# A minibinder at the tryptophan strand of an Opitutaceae protein

A tryptophan sat in the middle of our site, on a strand with a glutamate on either side of it. It belonged to a protein from Opitutaceae annotated as polyketide cyclase / dehydrase and lipid transport, and our sequence may be just one domain of that protein.

The target: MQTRLLTLTLAAPRATAFNFLADIENLPAWTGGLCEWVELHREGWWAYTALGELAVETKVDDIAGVIDLSLRHVSGWSLVIPLRVRSDGEGGALVHAACRQTAGLTDEHYERLFEALLTGLRELPAQLHPELAVA

The starting binder, 91 residues long: MTDEELAAMSVEDIFAYLDRVAQAPDFLPEFRQAMRILRVNRGRFTAEDFARLERFAAEMAARFGDDTEENRGRKRFARQLAFAVRRYRRQ

Predicted structure:
């Protein structure tokens, strides 16, 4: 079982970055094709991925800058992506992300999902422009 | 429909289908099918086809307000479509 860490700096303010990452509808924009789209069902959000439909769960604490994202497969495994969003002290944001493999997810599948996530996060600075910061 | 049946659609059939989805009264099953169609056929789209898809998503997003559950769903579909098209173009 693996955990890999990612850190990135954004020009966007902390609140903008936090709100963008906390919004489940934005998963396809920053996960690099790990999540191809999301659907809202009566029972909650579902992410469509190369490994099938995953139930989406988020737990957020805006004050602490916490976004604990979990994508659960019906067979019982999960991909766990905890995010921490802080001010960089200069009007931008610092994002710490982890990508945690749980039991039941193979190393080969984990590596595939992680490479997609890494690709998506590398593109996130271009998607979050300071001009998109709204009060 | 099976992925084989979706892969047999012409590009013009795909755009005709997207137009029907935009007008569907129960859009969630149609949205799911539209996203599958795009995924299955992503390797066949030209640069012009991708530009046309982006225009379709932008028009949907601009056309529908937030005043009903149905319209919020249509805007959500437009947003998901735009994300998918941008990703597929990079591949």
């Amino acid at each position: 079982m693996q955990t890999r860490l990612l850190t990135l700096t954004l020009a966007a303010p902390r609140a903008t970055a936090f709100n963008f990452l906390a919004d489940i509808e934005n998963l396809p924009a920053w996960t690099g094709g790990l999540c191809e789209w999301v659907e809202l069902h009566r029972e909650g959000w579902w992410a469509y991925t190369a490994l099938g439909e995953l139930a989406v769960e988020t737990k957020v604490d805006d004050i602490a800058g916490v976004i604990d994202l979990s994508l659960r497969h019906v067979s019982g495994w999960s991909l766990v992506i905890p995010l921490r969003v802080r001010s960089d002290g200069e009007g931008g944001a610092l994002v710490h992300a982890a990508c945690r493999q749980t039991a039941g997810l193979t190393d080969e599948h984990y590596e595939r999902l992680f490479e997609a996530l890494l690709t998506g996060l590398r593109e996130l600075p271009a998607q979050l422009h300071p001009e998109l910061a709204v009060a | 429909m099976t992925d084989e049946e979706l892969a047999a659609m012409s590009v013009e059939d795909i755009f005709a289908y997207l137009d029907r989805v935009a007008q569907a009264p129960d859009f969630l099953p149609e949205f799911r099918q539209a996203m599958r169609i795009l995924r299955v056929n992503r390797g066949r789209f030209t640069a012009e086809d991708f530009a046309r898809l982006e225009r379709f998503a932008a028009e949907m997003a601009a056309r529908f307000g937030d005043d009903t559950e149905e319209n919020r769903g249509r805007k959500r579909f437009a947003r998901q479509l735009a994300f998918a098209v941008r990703r597929y173009r990079r591949q």

Nothing was measured in a lab: the structures were computed, and each effect was judged by how a prediction model rated the interface.

That tryptophan was the target's W37, between E36 and V38, with E39 just beyond. The site also took in helical E25, P28, A29 and E123, and a loop carrying G32 and G33. The binder met it with helices 3 and 5. A script chose the swaps, all in the binder, and each candidate was built on the best design so far, the current lead.

## The strand and the neighboring helix

We began with L28M, Q80Y and V85I. L28 had rested against target E39, Q80 had hydrogen-bonded to the target backbone at E25 and V38, and V85 had no stable contact. In predicted binding, this candidate far outperformed the starting design and became the current lead.

M28 stayed against target E39, and I85 made no lasting contact. Y80 kept the bond to E25 and lay against target P28, W37 and V38. Binder M35 gained target E36 and binder F77 gained W37, while binder R39 stopped packing on E36 and binder R79 lost its salt bridges to target D23 and E25. Tyrosine plausibly helped by adding a broad ring while still hydrogen-bonding, though the swaps were not separated.

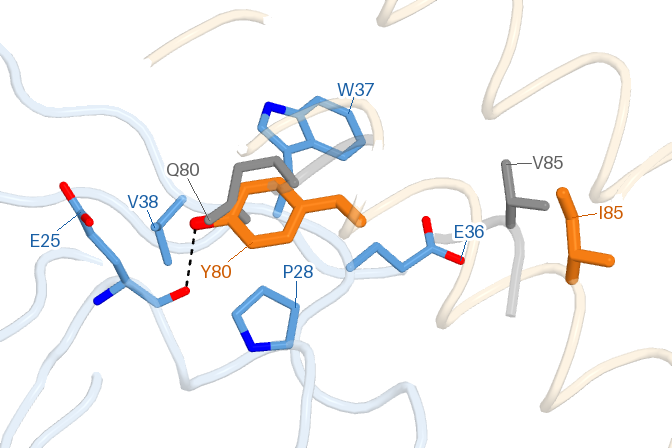
Q80Y and V85I with target E25, P28 and E36 to V38, showing old side chains in gray, new ones in orange and target residues in blue. In every panel, a dashed line is a polar contact in that particular model; the text follows the consensus of the predictions, so the two can differ.

Next came R32V, F83M, R87N and Y88K. R32 had lain on target W37 and paired with E39, F83 had covered target P28 and A29, R87 had touched target G33, and Y88 had hydrogen-bonded to target E36. So, this candidate against the current lead: far weaker predicted binding. The model could not place it reliably. Removing arginines from an acidic site may have hurt, but any of the swaps could have contributed.

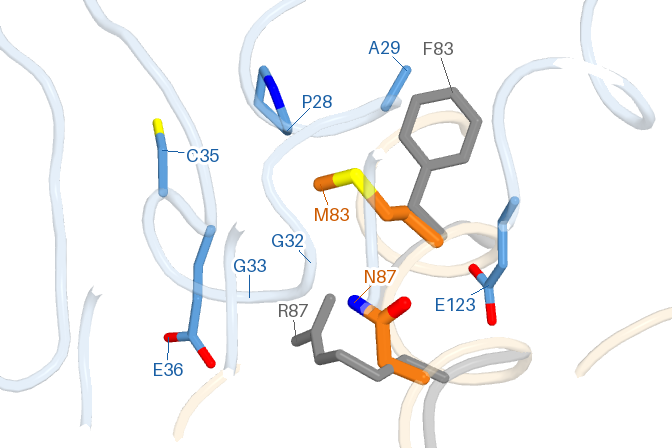
R87N and F83M, overlaid on the earlier design's pose, with target P28, A29, G32, G33, E36 and E123.

Another candidate combined R32M, at the arginine on target W37 and E39, with R87A, at the one by target G33. In short, predicted binding went sharply down. No dependable pose emerged. Methionine can cover a ring but cannot form a salt bridge, and alanine has little reach, so either loss might have mattered.

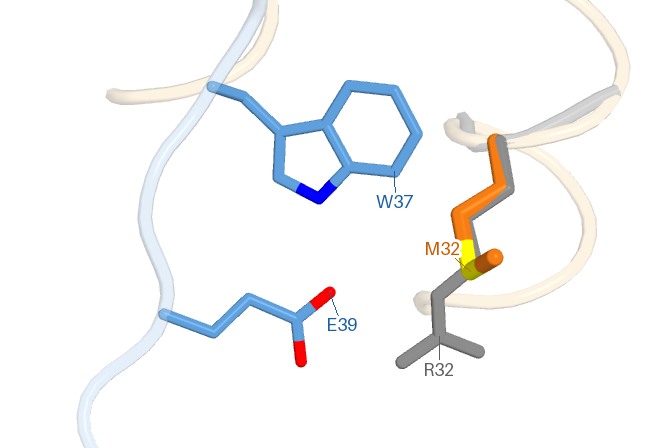
R32M, overlaid on the earlier design's pose, beside target W37 and E39.

Then we had M28R, F77A, Y80Q and F83W. On the target, M28 had touched E39, F77 had touched W37 and E39, Y80 had spanned E25, P28, W37 and V38, and F83 had covered P28 and A29. Modelled binding fell far short of the current lead's.

R28 only grazed target E39, A77 lost its contacts, and Q80 still met target P28 and W37 but bonded to the backbone of V38 instead of E25. W83 added target N26 and a hydrogen bond to Q127. Those additions apparently could not offset the other changes, including the loss of aromatic rings near the target's tryptophan.

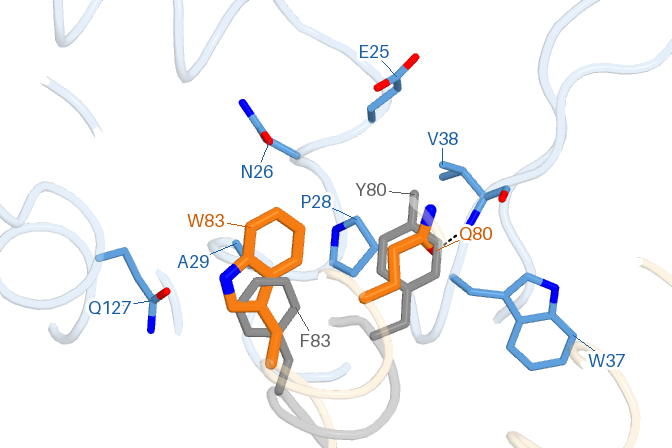
Y80Q and F83W with target E25, N26, P28, A29, W37, V38 and Q127.

## Helices 4 and 5, and the surface over W37

A61V and A82V replaced alanines in helices 4 and 5, neither in steady contact with the target. So, against the current lead, this candidate was predicted to bind tighter, and both swaps were carried forward. Neither valine engaged the target, and binder F77 actually eased off target W37. The contacts did not explain the gain; better packing within the binder was one possibility.

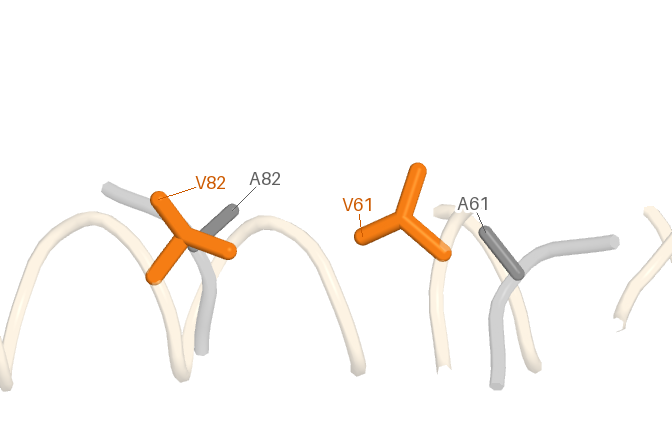
A61V and A82V, with no target residue close enough to draw.

F31M and F77I followed. F31 had lain against target W37, while F77 by then only brushed W37 and V38. The direction of predicted binding was steeply downward. Yet M31 and I77 both packed against W37, and binder R87 gained target G32. The contacts offered no clear explanation, though flat rings may have fitted the tryptophan better than flexible or branched chains.

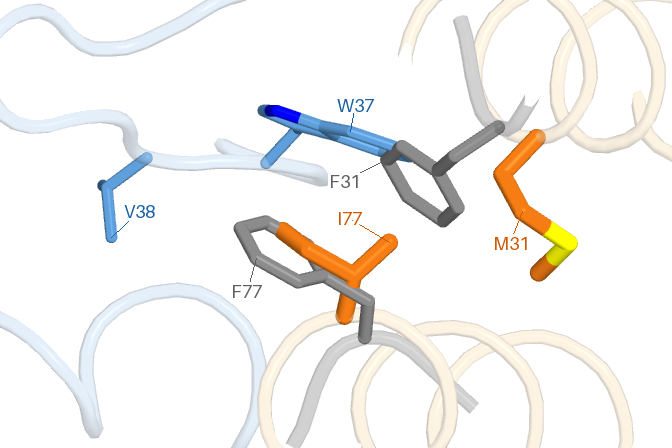
F77I and F31M beside target W37 and V38.

The next candidate carried M35Y, Y80H and R87Q. On the target, M35 had covered E36 and W37, Y80 had held the E25 backbone and lain on P28 and W37, and R87 now paired with E36 as well as touching G33. It was predicted to underperform the current lead by a wide margin, and its placement was uncertain. A bulkier residue at 35, a shorter ring at 80 and a lost charge at 87 were all possible causes.

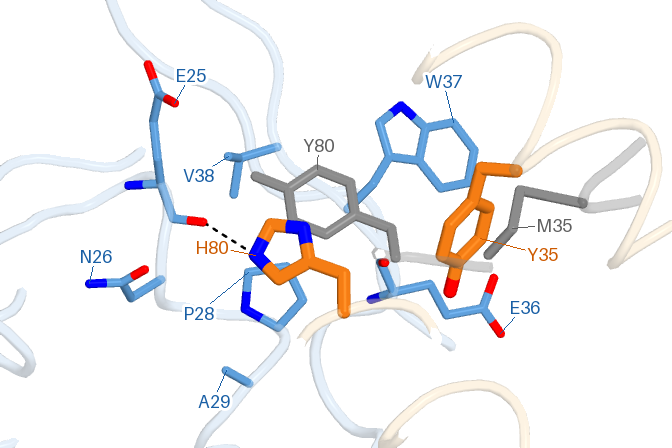
Y80H and M35Y with target E25, N26, P28, A29 and E36 to V38.

R55A changed a helix 4 residue with no regular target contact, and with it Y80N replaced the tyrosine on target E25, P28 and W37. Set against the current lead, this candidate was expected to bind far more weakly. The model settled on no reliable arrangement. Short, polar asparagine seemed the likelier cause, since it could hardly fill the ring's space, though R55 might have supported the binder's fold.

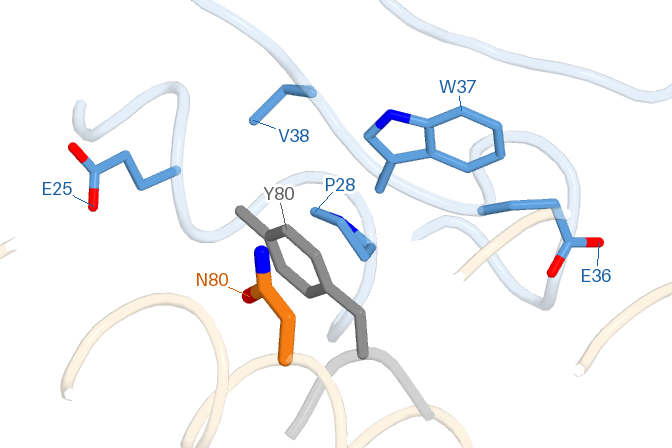
Y80N with target E25, P28 and E36 to V38.

## The acidic rim and the binder's scaffold

R76W, R87L and Y88R all altered partners of target glutamates. R76 had formed a salt bridge with E25, R87 had formed one with E36 while touching G33, and Y88 had hydrogen-bonded to E36. The upshot was a large drop in predicted binding. There was no trustworthy pose to inspect. Tryptophan and leucine cannot pair with a charge, and a new arginine at 88 apparently did not compensate.

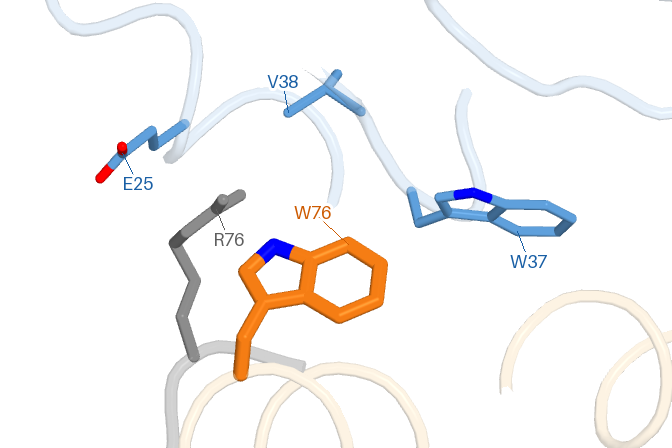
R76W, overlaid on the earlier design's pose, with target E25, W37 and V38.

I37A, D49E, F56H and A78L were spread over the binder's helices 3, 4 and 5, and none of the old residues steadily touched the target. In modelled binding, this candidate outperformed the current lead and took its place, with all its swaps retained. The new residues made no steady contact either, so the interface did not account for the gain. The helices may have settled together differently.

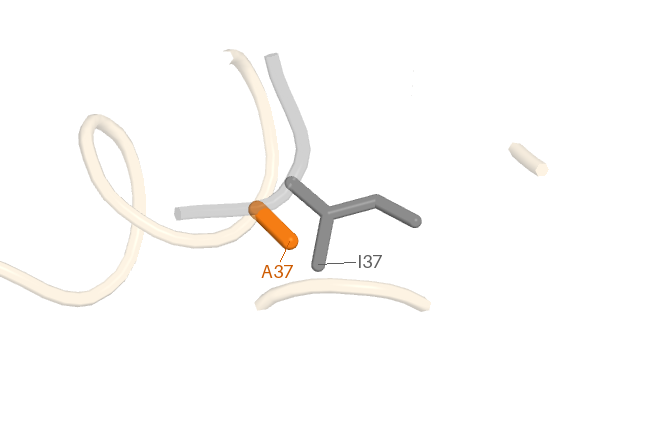
The binder's I37A swap, with no target residue near enough to draw.

## The strand and the proline patch

M35F and F83G came together. M35 had covered target E36 and W37, and F83 had covered target P28 and A29. So, candidate versus current lead: weaker predicted binding. F35 kept the methionine's partners and binder R87 gained target G32, but G83 lost its hold. Glycine probably left the nonpolar patch bare and may have loosened the helix, although a cost from M35F could not be excluded.

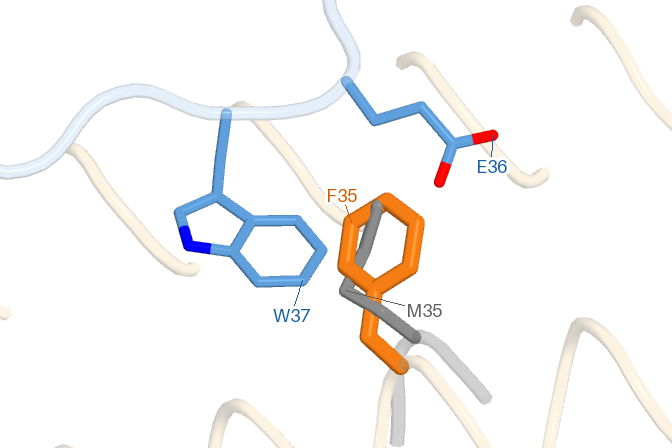
M35F against target E36 and W37.

G43H, F50L and A58V changed positions in helices 3 and 4 that had no lasting target contact. Predicted binding showed no real movement, and the current lead stayed. V58 just brushed target A135. Binder R76 gained a hydrogen bond to the target's V38 backbone and binder R87 reached target G32, while binder Y88 lost its bond to target E36. These shifts may have been minor, or may have cancelled out.

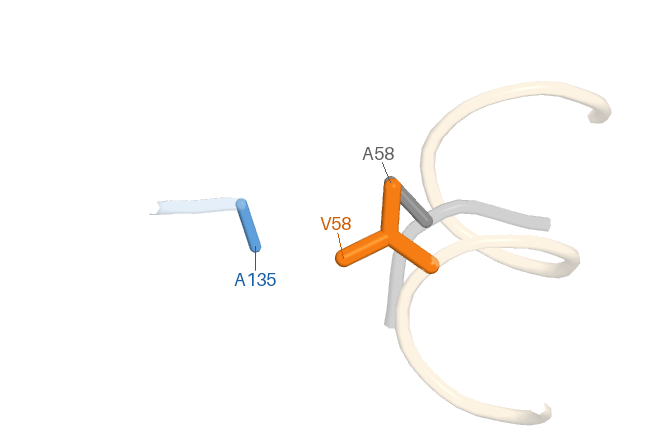
A58V beside target A135.

F77A and Y80Q then appeared as a pair. F77 lay on target W37 and E39 in this lead, and Y80 lay on target P28, W37 and V38 while bonding to the E25 backbone. Computed binding trailed far behind the current lead's. The model found no convincing placement. Removing both rings probably stripped too much cover from the tryptophan, though their shares could not be separated.

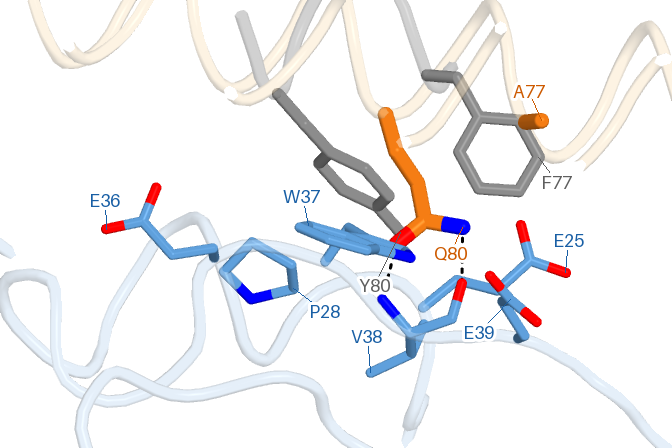
Y80Q and F77A with target E25, P28 and E36 to E39.

Y80N returned at that same tyrosine, now with D3E in helix 1, where the aspartate had no steady target contact. Compared with the current lead, the candidate was predicted to bind much more weakly. N80 kept only target P28, and binder F77 lost target E39, although binder F83 picked up target Q127. The new glutamate at position 3 made no stable contact. Since Y80N had now fared badly with different partner swaps, the missing tyrosine was the likeliest explanation.

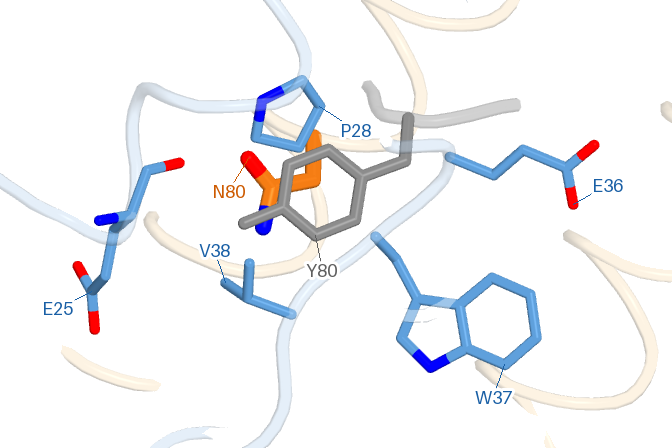
Y80N beside target E25, P28 and E36 to V38.

Another candidate joined A58V, at a position without steady contact, to Y80Q and F83W, at the rings that met target P28 and its neighbors. In summary, predicted binding moved strongly downward. Q80 still touched target P28 and W37 but traded the E25 backbone bond for one to V38, and W83 spread onto target E25 and N26. V58 stayed clear, and binder Y88 lost target E36. Again, a wider ring at 83 apparently did not make up for glutamine at 80, and it may have carried its own cost.

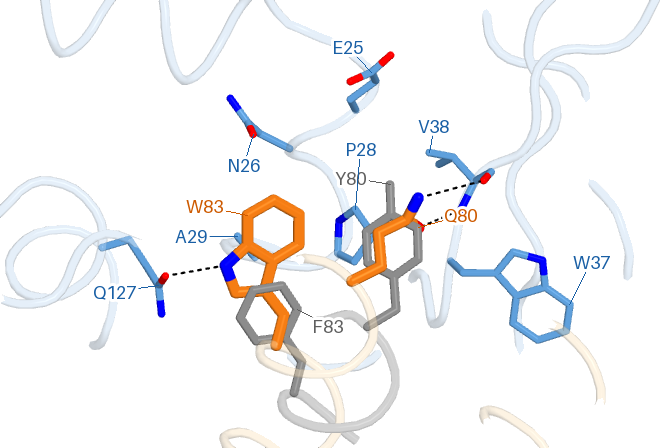
Y80Q and F83W among target E25, N26, P28, A29, W37, V38 and Q127.

## The glutamates around the tryptophan

M35Y and Y88K both altered neighbors of target E36: M35 had packed against it and W37, and Y88 had hydrogen-bonded to it. The candidate's predicted binding was far below the current lead's. Its pose was unresolved. Lysine might seem a natural partner for glutamate, but it may have lacked the tyrosine's geometry, or the new ring at 35 may have crowded the strand.

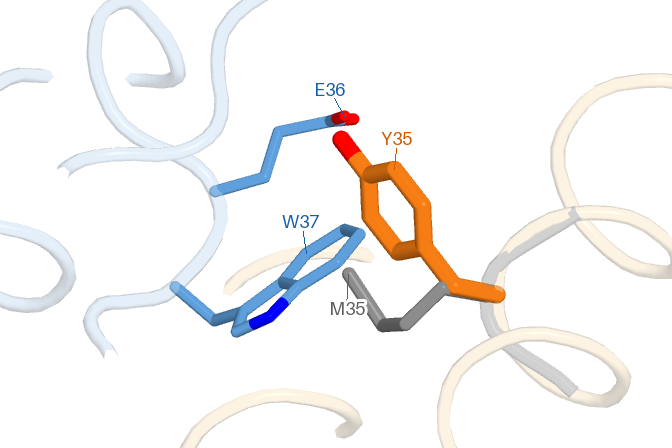
M35Y, overlaid on the earlier design's pose, with target E36 and W37.

With F77H, R87H and R90V, the swaps fell on the ring against target W37 and E39, the arginine at target G33 and E36, and the arginine paired with target E123. So, against the current lead: much weaker expected binding. The model could not dock it with confidence. Histidine is usually neutral and valine is uncharged, so both salt bridges were probably forfeited, while position 77 became more polar.

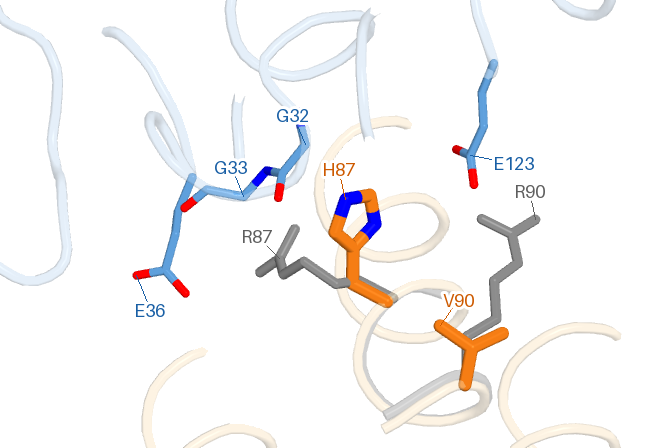
R87H and R90V, overlaid on the earlier design's pose, with target G32, G33, E36 and E123.

F31Y, R32I and Y80W each changed a residue lying on target W37. R32 had also paired with target E39, and Y80 had also met target E25, P28 and V38. The trend in predicted binding was sharply down. No credible pose was found. An added hydroxyl at 31, a lost charge at 32 or an oversized ring at 80 could each have disturbed the fit.

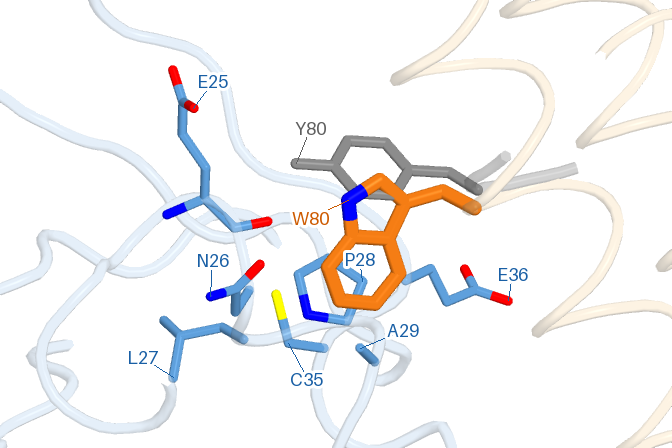
Y80W, overlaid on the earlier design's pose, with target E25 to A29, C35 and E36.

## The whole interface

The best design overall carried L28M, Q80Y and V85I, then A61V and A82V, then I37A, D49E, F56H and A78L. It was predicted to bind far better than the start, with a confidently modelled interface.

Its sequence: MTDEELAAMSVEDIFAYLDRVAQAPDFMPEFRQAMRALRVNRGRFTAEEFARLERHAAEMVARFGDDTEENRGRKRFLRYLVFAIRRYRRQ

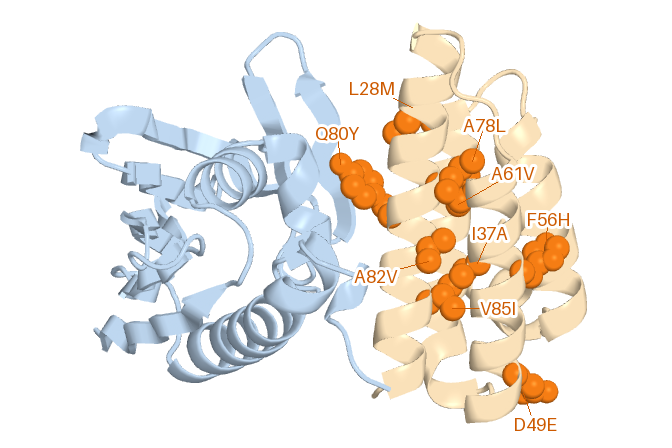
The whole final complex, with the target in pale blue, the binder in pale orange and side chains that differ from the start as orange spheres.

What did this target want? Since swaps always came in groups, the preferences were inferred. The predictions favored nonpolar cover over target W37 from binder F31, M35 and F77, with M28 against target E39 and F83 over target P28 and A29. Most consistently, they favored tyrosine at binder position 80, lying across target P28, W37 and V38 while hydrogen-bonding to the E25 backbone.

Around that center, they favored long, positive side chains facing the target's glutamates: binder R32 to E39, R76 to E25, R87 to E36 and R90 to E123, with binder Y88 also hydrogen-bonding to E36. Positions away from the target left room for predicted gains.

The predictions argued against replacing Y80 with glutamine, asparagine, histidine or tryptophan, removing the rings at 31, 77, 83 or 88, putting a ring at 35, or taking the charge from those arginines. They favored a close-fitting, largely aromatic center with a positively charged rim.